# Mutations in a nanobody designed against a Mesorhizobium PhzF family isomerase

The starting design was a 116-residue nanobody (VHH), modelled with its CDR2 lying along a strand of the target, a PhzF family phenazine biosynthesis isomerase from an unclassified Mesorhizobium. All structures were generated by computer, and the effects on binding were predicted from them, not measured.

Target sequence: LRQVELGKSVAVSKHDGNTFAEFDLAKLPEPLKLDADPEAIGAALGLTPHEIGFENHRVAFWSAGVPYVTIPVANLEAAGRIRLDNQAWSELAPRKSEWAFASPYVYCRETVNHESAFHVRMIVPGTPSYEDPATGSAAAAFAGAIMHFDAPTDGISQLWIEQGLEMGRPSRIRLELTVQGGKLASARIGGNAIKVAEGKLFI

Starting nanobody: EVKLVESGGGLVQPGGSLRLSCAASGSGSSLATMGWYRQTPGKQRDLVADISKHNVLRYGDSVKGRFTISRDNTKNTVYLQMNSLKPEDTAVYYCYGKRNPKDTYWGQGTQVTVSS

Numbering is sequential along each chain, and residues belong to the nanobody unless assigned to the target.

L57 and Y59 formed backbone-to-backbone hydrogen bonds with target Q158 and I156, respectively. Between them, R58 reached the target loop at T153 and D154. H54 and N55 met target R109, H114 and E115, while framework residue K64 formed a salt bridge with target E176. Each mutant was made from the best design so far, called the baseline, and compared with it.

## V to T at position 56, L to I at position 57

V56 grazed target A117 and S157 to L159, and L57 paired with the target Q158 backbone. Predicted affinity was much lower for this mutant, which could not be placed reliably. Added polarity at 56 or branching near the backbone at 57 may have disturbed the pairing.

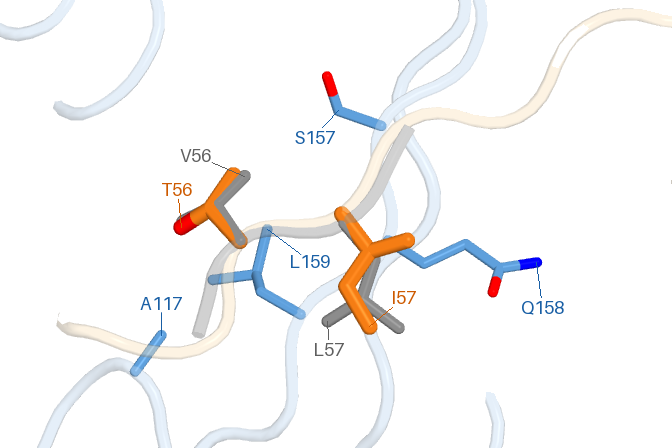
V to T at position 56 and L to I at 57, overlaid on the baseline pose (old side chains gray, new orange), with target A117 and S157 to L159 in blue. Each close-up shows one of several predicted models, with close polar atoms joined by dashes; the description keeps to bonds found in a majority of the models.

## H to Y at position 54, N to K at position 55, R to S at position 58

H54 rested against target R109, N55 hydrogen-bonded to the target H114 backbone, and R58 to target T153 and D154. Computed binding went down sharply, and no dependable pose emerged. Serine was probably too short to replace arginine's bonds, although any of the mutations could have contributed.

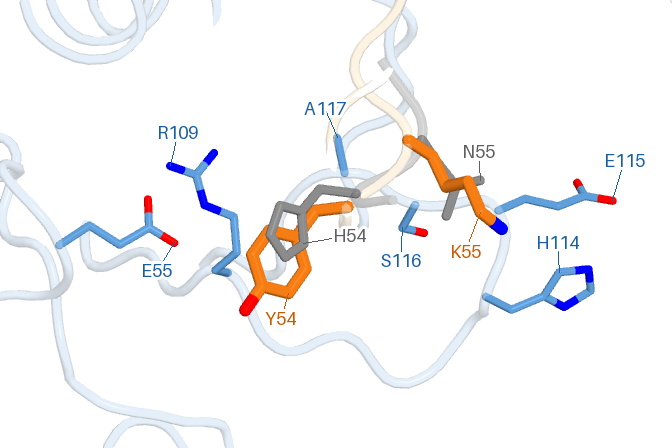
H to Y at position 54 and N to K at 55, near target E55, R109 and H114 to A117.

## N to T at position 55, R to T at position 58

N55 and R58 hydrogen-bonded to separate target loops, around H114 and T153. The pair of mutations was predicted to be strongly deleterious. The new contacts were uncertain, but threonine may have lacked the reach for either loop.

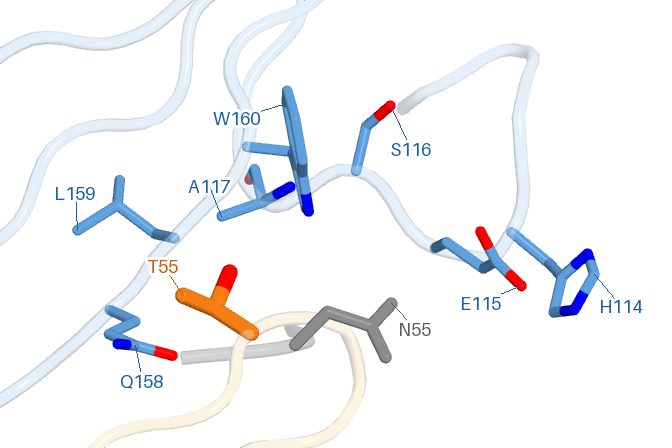
N to T at position 55, overlaid on the baseline pose near target H114 to A117.

## L to H at position 57, Y to Q at position 59

Both original residues paired with the target strand, and Y59 also lay against target Q158. Predicted affinity was lower, with no trustworthy placement. Backbone bonds remain possible with either replacement, so the cost may have come from poorer side-chain support for the pairing.

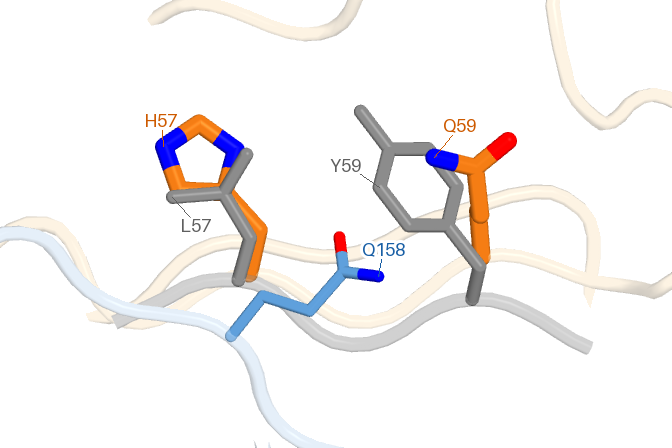
L to H at position 57 and Y to Q at 59, beside target Q158.

## V to T at position 56, N to S at position 100

V56 lightly touched the target strand, whereas N100 in CDR3 had no lasting contact. Computed binding fell steeply, leaving the pose unresolved. Threonine resembles valine in shape but carries a hydroxyl, which may have been poorly accommodated near target A117 and L159.

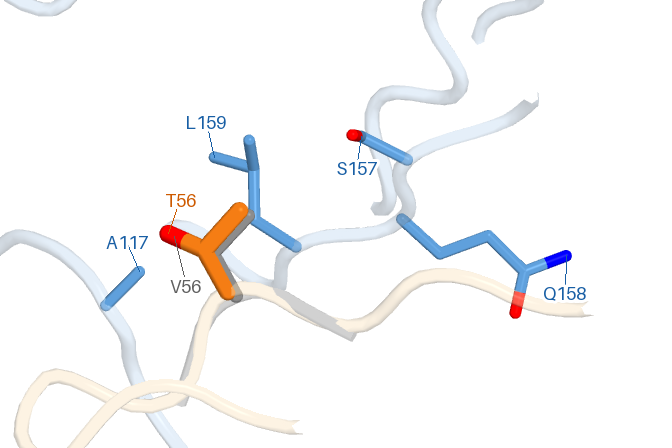
V to T at position 56, with target A117 and S157 to L159.

## L to F at position 57, P to K at position 101

L57 engaged target Q158 through its backbone alone, and P101 in CDR3 made no persistent contact. Predicted affinity was much higher, and this mutant became the baseline.

F57 kept the backbone bond and added packing against target Q158, L159 and W160, while K101 found no steady partner. The bond from R58 to target T153, the Y59 backbone bond and the K64 salt bridge were lost. The broad aromatic ring may have compensated, but removing proline could also have helped by relaxing CDR3.

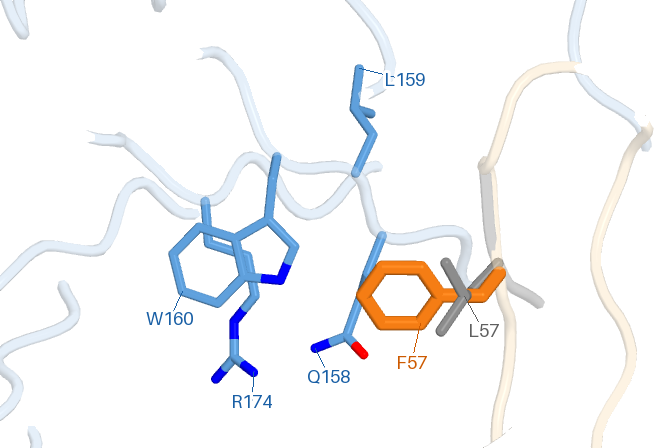
L to F at position 57, with target Q158, L159, W160 and R174.

## A to K at position 32, V to I at position 56, F to L at position 57

A32 in CDR1 had no stable contact, V56 brushed the target strand, and F57 lay against target Q158 to W160. Computed binding went down markedly. K32 gained no partner, I56 made only glancing contacts that extended to target R109, A117 and D150, and L57 kept just the backbone bond. Crowding at 56, lost ring packing or an indirect effect of K32 could have been responsible.

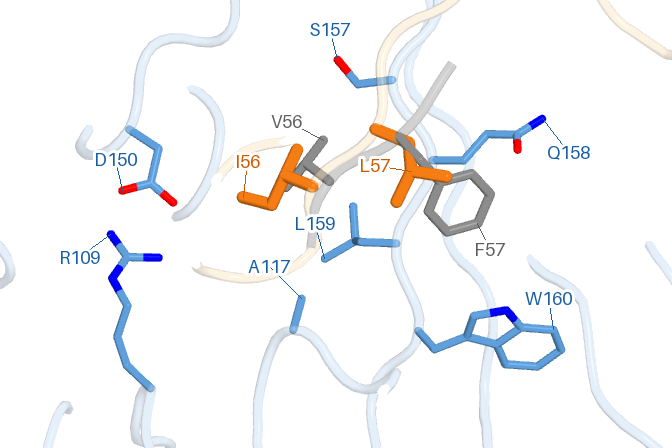
V to I at position 56 and F to L at 57, with target R109, A117, D150 and S157 to W160.

## N to D at position 55, F to S at position 57, R to N at position 58

In the baseline, N55 bonded to the target backbone at H114 and S116, F57 covered target Q158 to W160, and R58 leaned on target I156. The mutant had far lower predicted affinity and no reliable pose. Aspartate cannot donate hydrogen bonds as the amide does and may have been repelled by target E115, while the other replacements offered less packing surface.

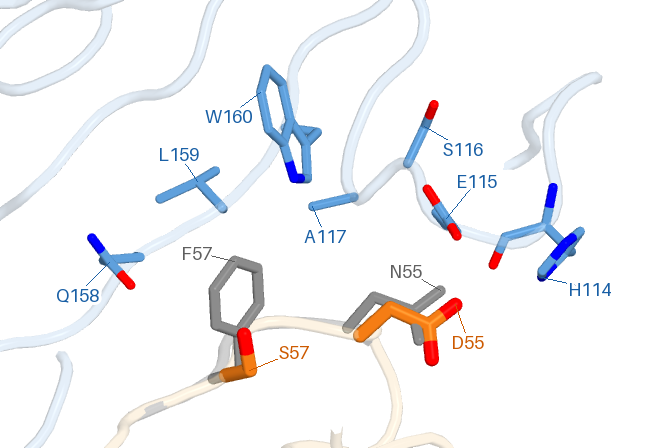
N to D at position 55 and F to S at 57, overlaid on the baseline pose near target H114 to A117 and Q158 to W160.

## N to L at position 55, F to V at position 57, R to N at position 58

N55 held the target H114 loop, while F57 and R58 rested on the target strand. This combination was predicted to be highly deleterious. Its placement was uncertain, but leucine's inability to form side-chain hydrogen bonds plausibly added to the cost of shortening the other residues.

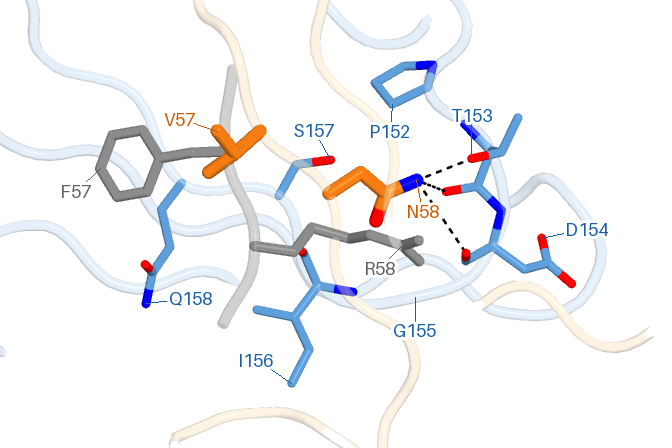
F to V at position 57 and R to N at 58, beside target P152 to Q158.

## H to Y at position 54, F to I at position 57

H54 contacted target R109, and F57 contacted target Q158 to W160. A large drop in computed binding followed, without a credible pose. Tyrosine may have been too bulky, or isoleucine's branching may have hindered strand pairing.

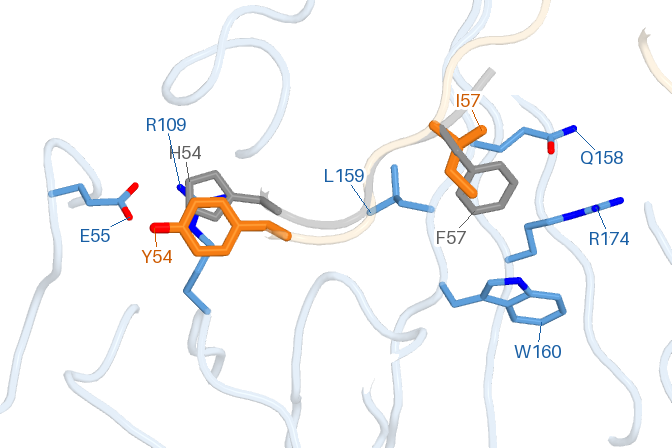
H to Y at position 54 and F to I at 57, with target E55, R109, Q158 to W160 and R174.

## N to W at position 55, F to N at position 57, R to Q at position 58

N55 bonded to target H114 and S116, F57 reached target W160, and R58 touched target I156. Predicted affinity was far lower, and the new contacts could not be assigned. Tryptophan probably fitted poorly in place of a small amide, though its effect was not isolated.

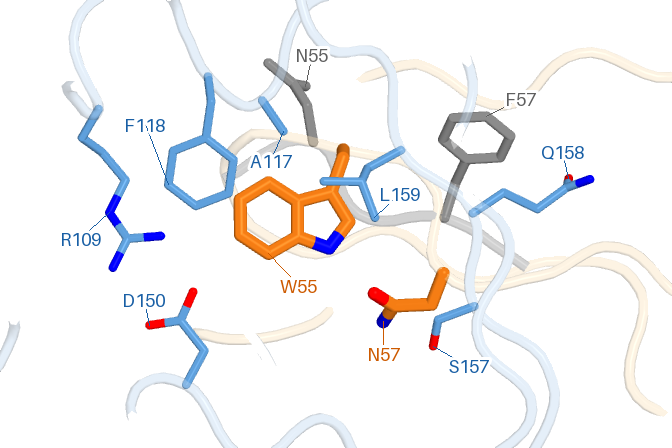
N to W at position 55 and F to N at 57, overlaid on the baseline pose near target R109, A117, F118, D150 and S157 to L159.

## N to M at position 55, V to Q at position 56, F to M at position 57

N55 bonded to the target H114 loop, V56 skimmed the target strand, and F57 lay over target Q158 to W160. Computed binding went down.

M55 rested against target H114 to A117 without hydrogen bonds, and Q56 made only faint contact. M57 kept the backbone bond but packed against target Q158 alone. Y59 regained its packing on target Q158 and K64 its salt bridge, apparently too little to offset the losses.

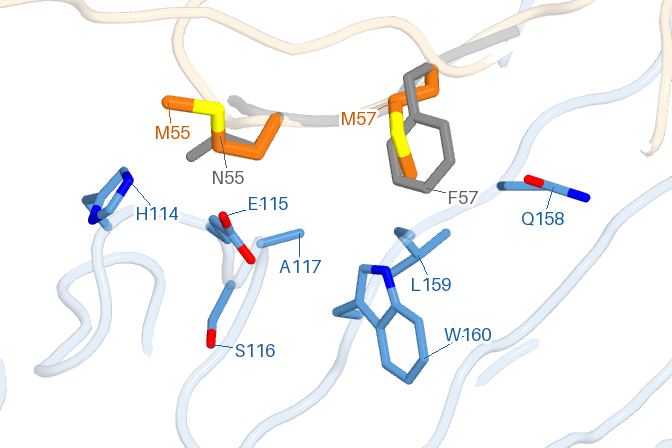
N to M at position 55 and F to M at 57, with target H114 to A117 and Q158 to W160.

## G to V at position 28, F to L at position 57, R to A at position 99

Neither G28 in CDR1 nor R99 in CDR3 touched the target consistently, whereas F57 contacted target Q158 to W160. Together the mutations were predicted to be beneficial, and all were carried into the new baseline.

L57 retained only its backbone bond, and V28 and A99 made no lasting contacts. R58 recovered its hydrogen bond to target T153 and settled against target T153 and G155. The CDR1 and CDR3 mutations may have acted through loop shape, but the contacts did not establish a cause.

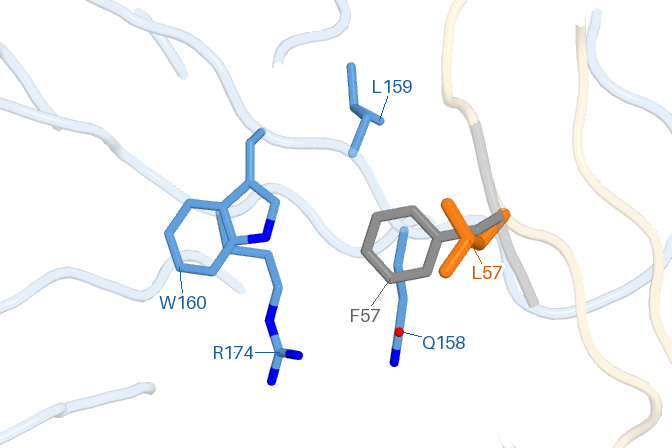
F to L at position 57, with target Q158, L159, W160 and R174.

## L to V at position 57, Y to S at position 59

L57 and Y59 paired with the backbone of target Q158 and I156. With both shortened, predicted affinity was much lower and no convincing pose was found. Losing tyrosine's packing against target Q158 may have loosened the pairing.

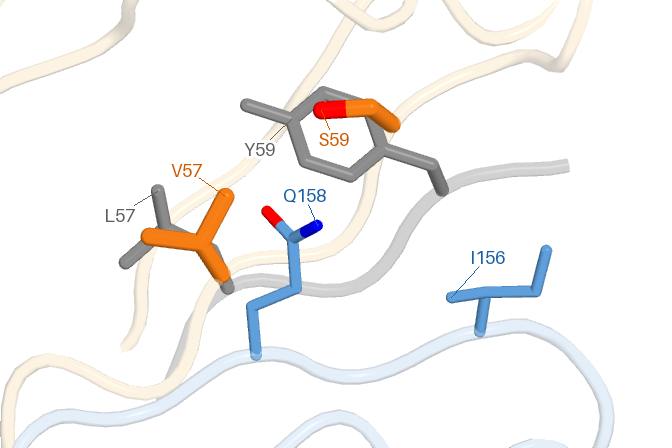
L to V at position 57 and Y to S at 59, beside target I156 and Q158.

## V to T at position 56, K to T at position 102

V56 made light contact with target A117 and S157 to L159, while K102 in CDR3 had no regular partner. Computed binding dropped substantially. T56 kept the same light contacts and T102 gained none, but R58 lost its packing on target T153 and G155. A poorly satisfied hydroxyl at 56 was again a plausible cause, although the accompanying mutation could not be excluded.

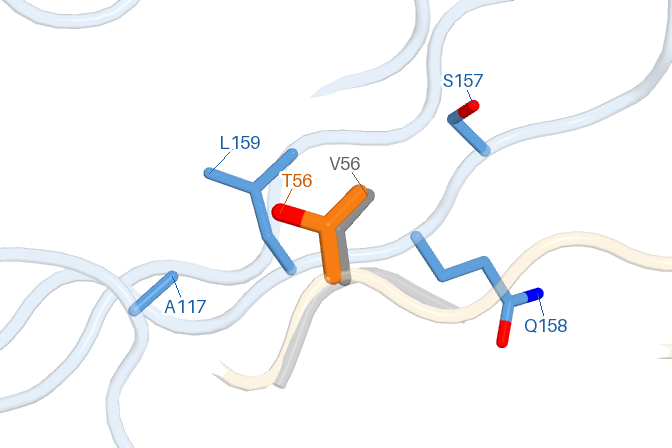
V to T at position 56, near target A117 and S157 to L159.

## N to D at position 55, R to S at position 58

N55 bonded to target H114 and lay against target E115, while R58 bonded to target T153 and D154. The mutations were predicted to be severely deleterious, and the pose was undetermined. Both removed hydrogen-bond donors and shifted the charge toward negative, which probably suited these acidic loops poorly.

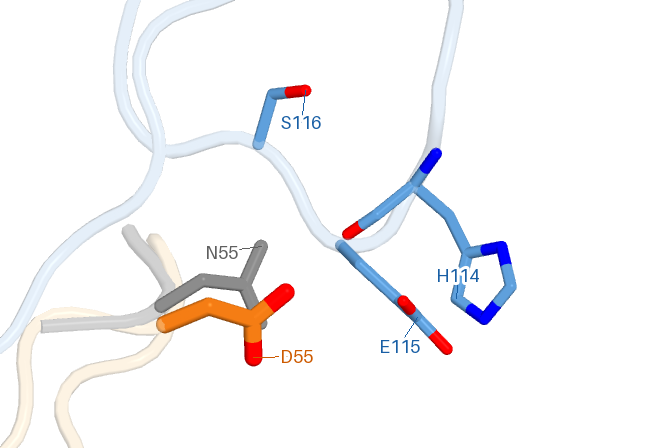
N to D at position 55, overlaid on the baseline pose beside target H114, E115 and S116.

## The final design and what the predictions favored

The best design carried G to V at position 28, R to A at position 99 and P to K at position 101, with position 57 back at leucine.

Final nanobody: EVKLVESGGGLVQPGGSLRLSCAASGSVSSLATMGWYRQTPGKQRDLVADISKHNVLRYGDSVKGRFTISRDNTKNTVYLQMNSLKPEDTAVYYCYGKANKKDTYWGQGTQVTVSS

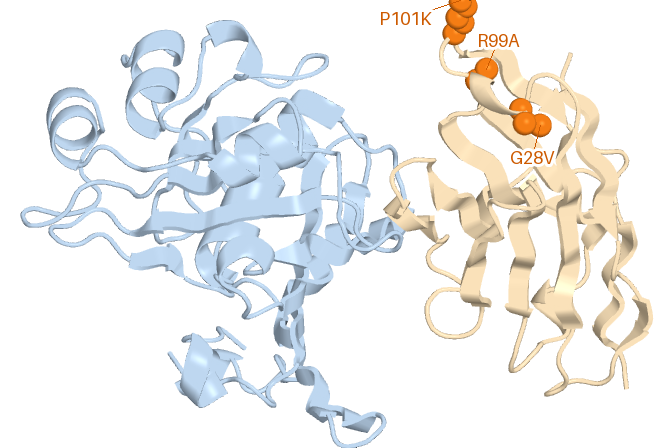
The final complex, with the target pale blue, the nanobody pale orange and side chains that differ from the start as orange spheres.

Its predicted affinity was much higher than that of the starting design, and its interface was modelled with moderate confidence. None of the retained mutations contacted the target steadily or was tested alone, so direct contacts did not explain the gain.

The predictions favored a CDR2 paired with target Q158 and I156 through the backbone of positions 57 and 59, with leucine or phenylalanine at 57 and tyrosine at 59. Around this core, they favored histidine at 54 against target R109, a small hydrogen-bonding amide at 55 for the target H114 loop, and compact, nonpolar valine at 56. Long, positively charged side chains completed the interface, with R58 reaching target T153 and D154 and K64 pairing with target E176.

The predictions disfavored mutants with tyrosine at 54, any tested replacement for N55, polar or larger residues at 56, polar or β-branched residues at 57, or shorter side chains at 58 and 59. Because these mutations always came in combinations, each preference remained an inference. Overall, computed binding was best served by preserving the CDR2 contact surface while varying the loops outside it.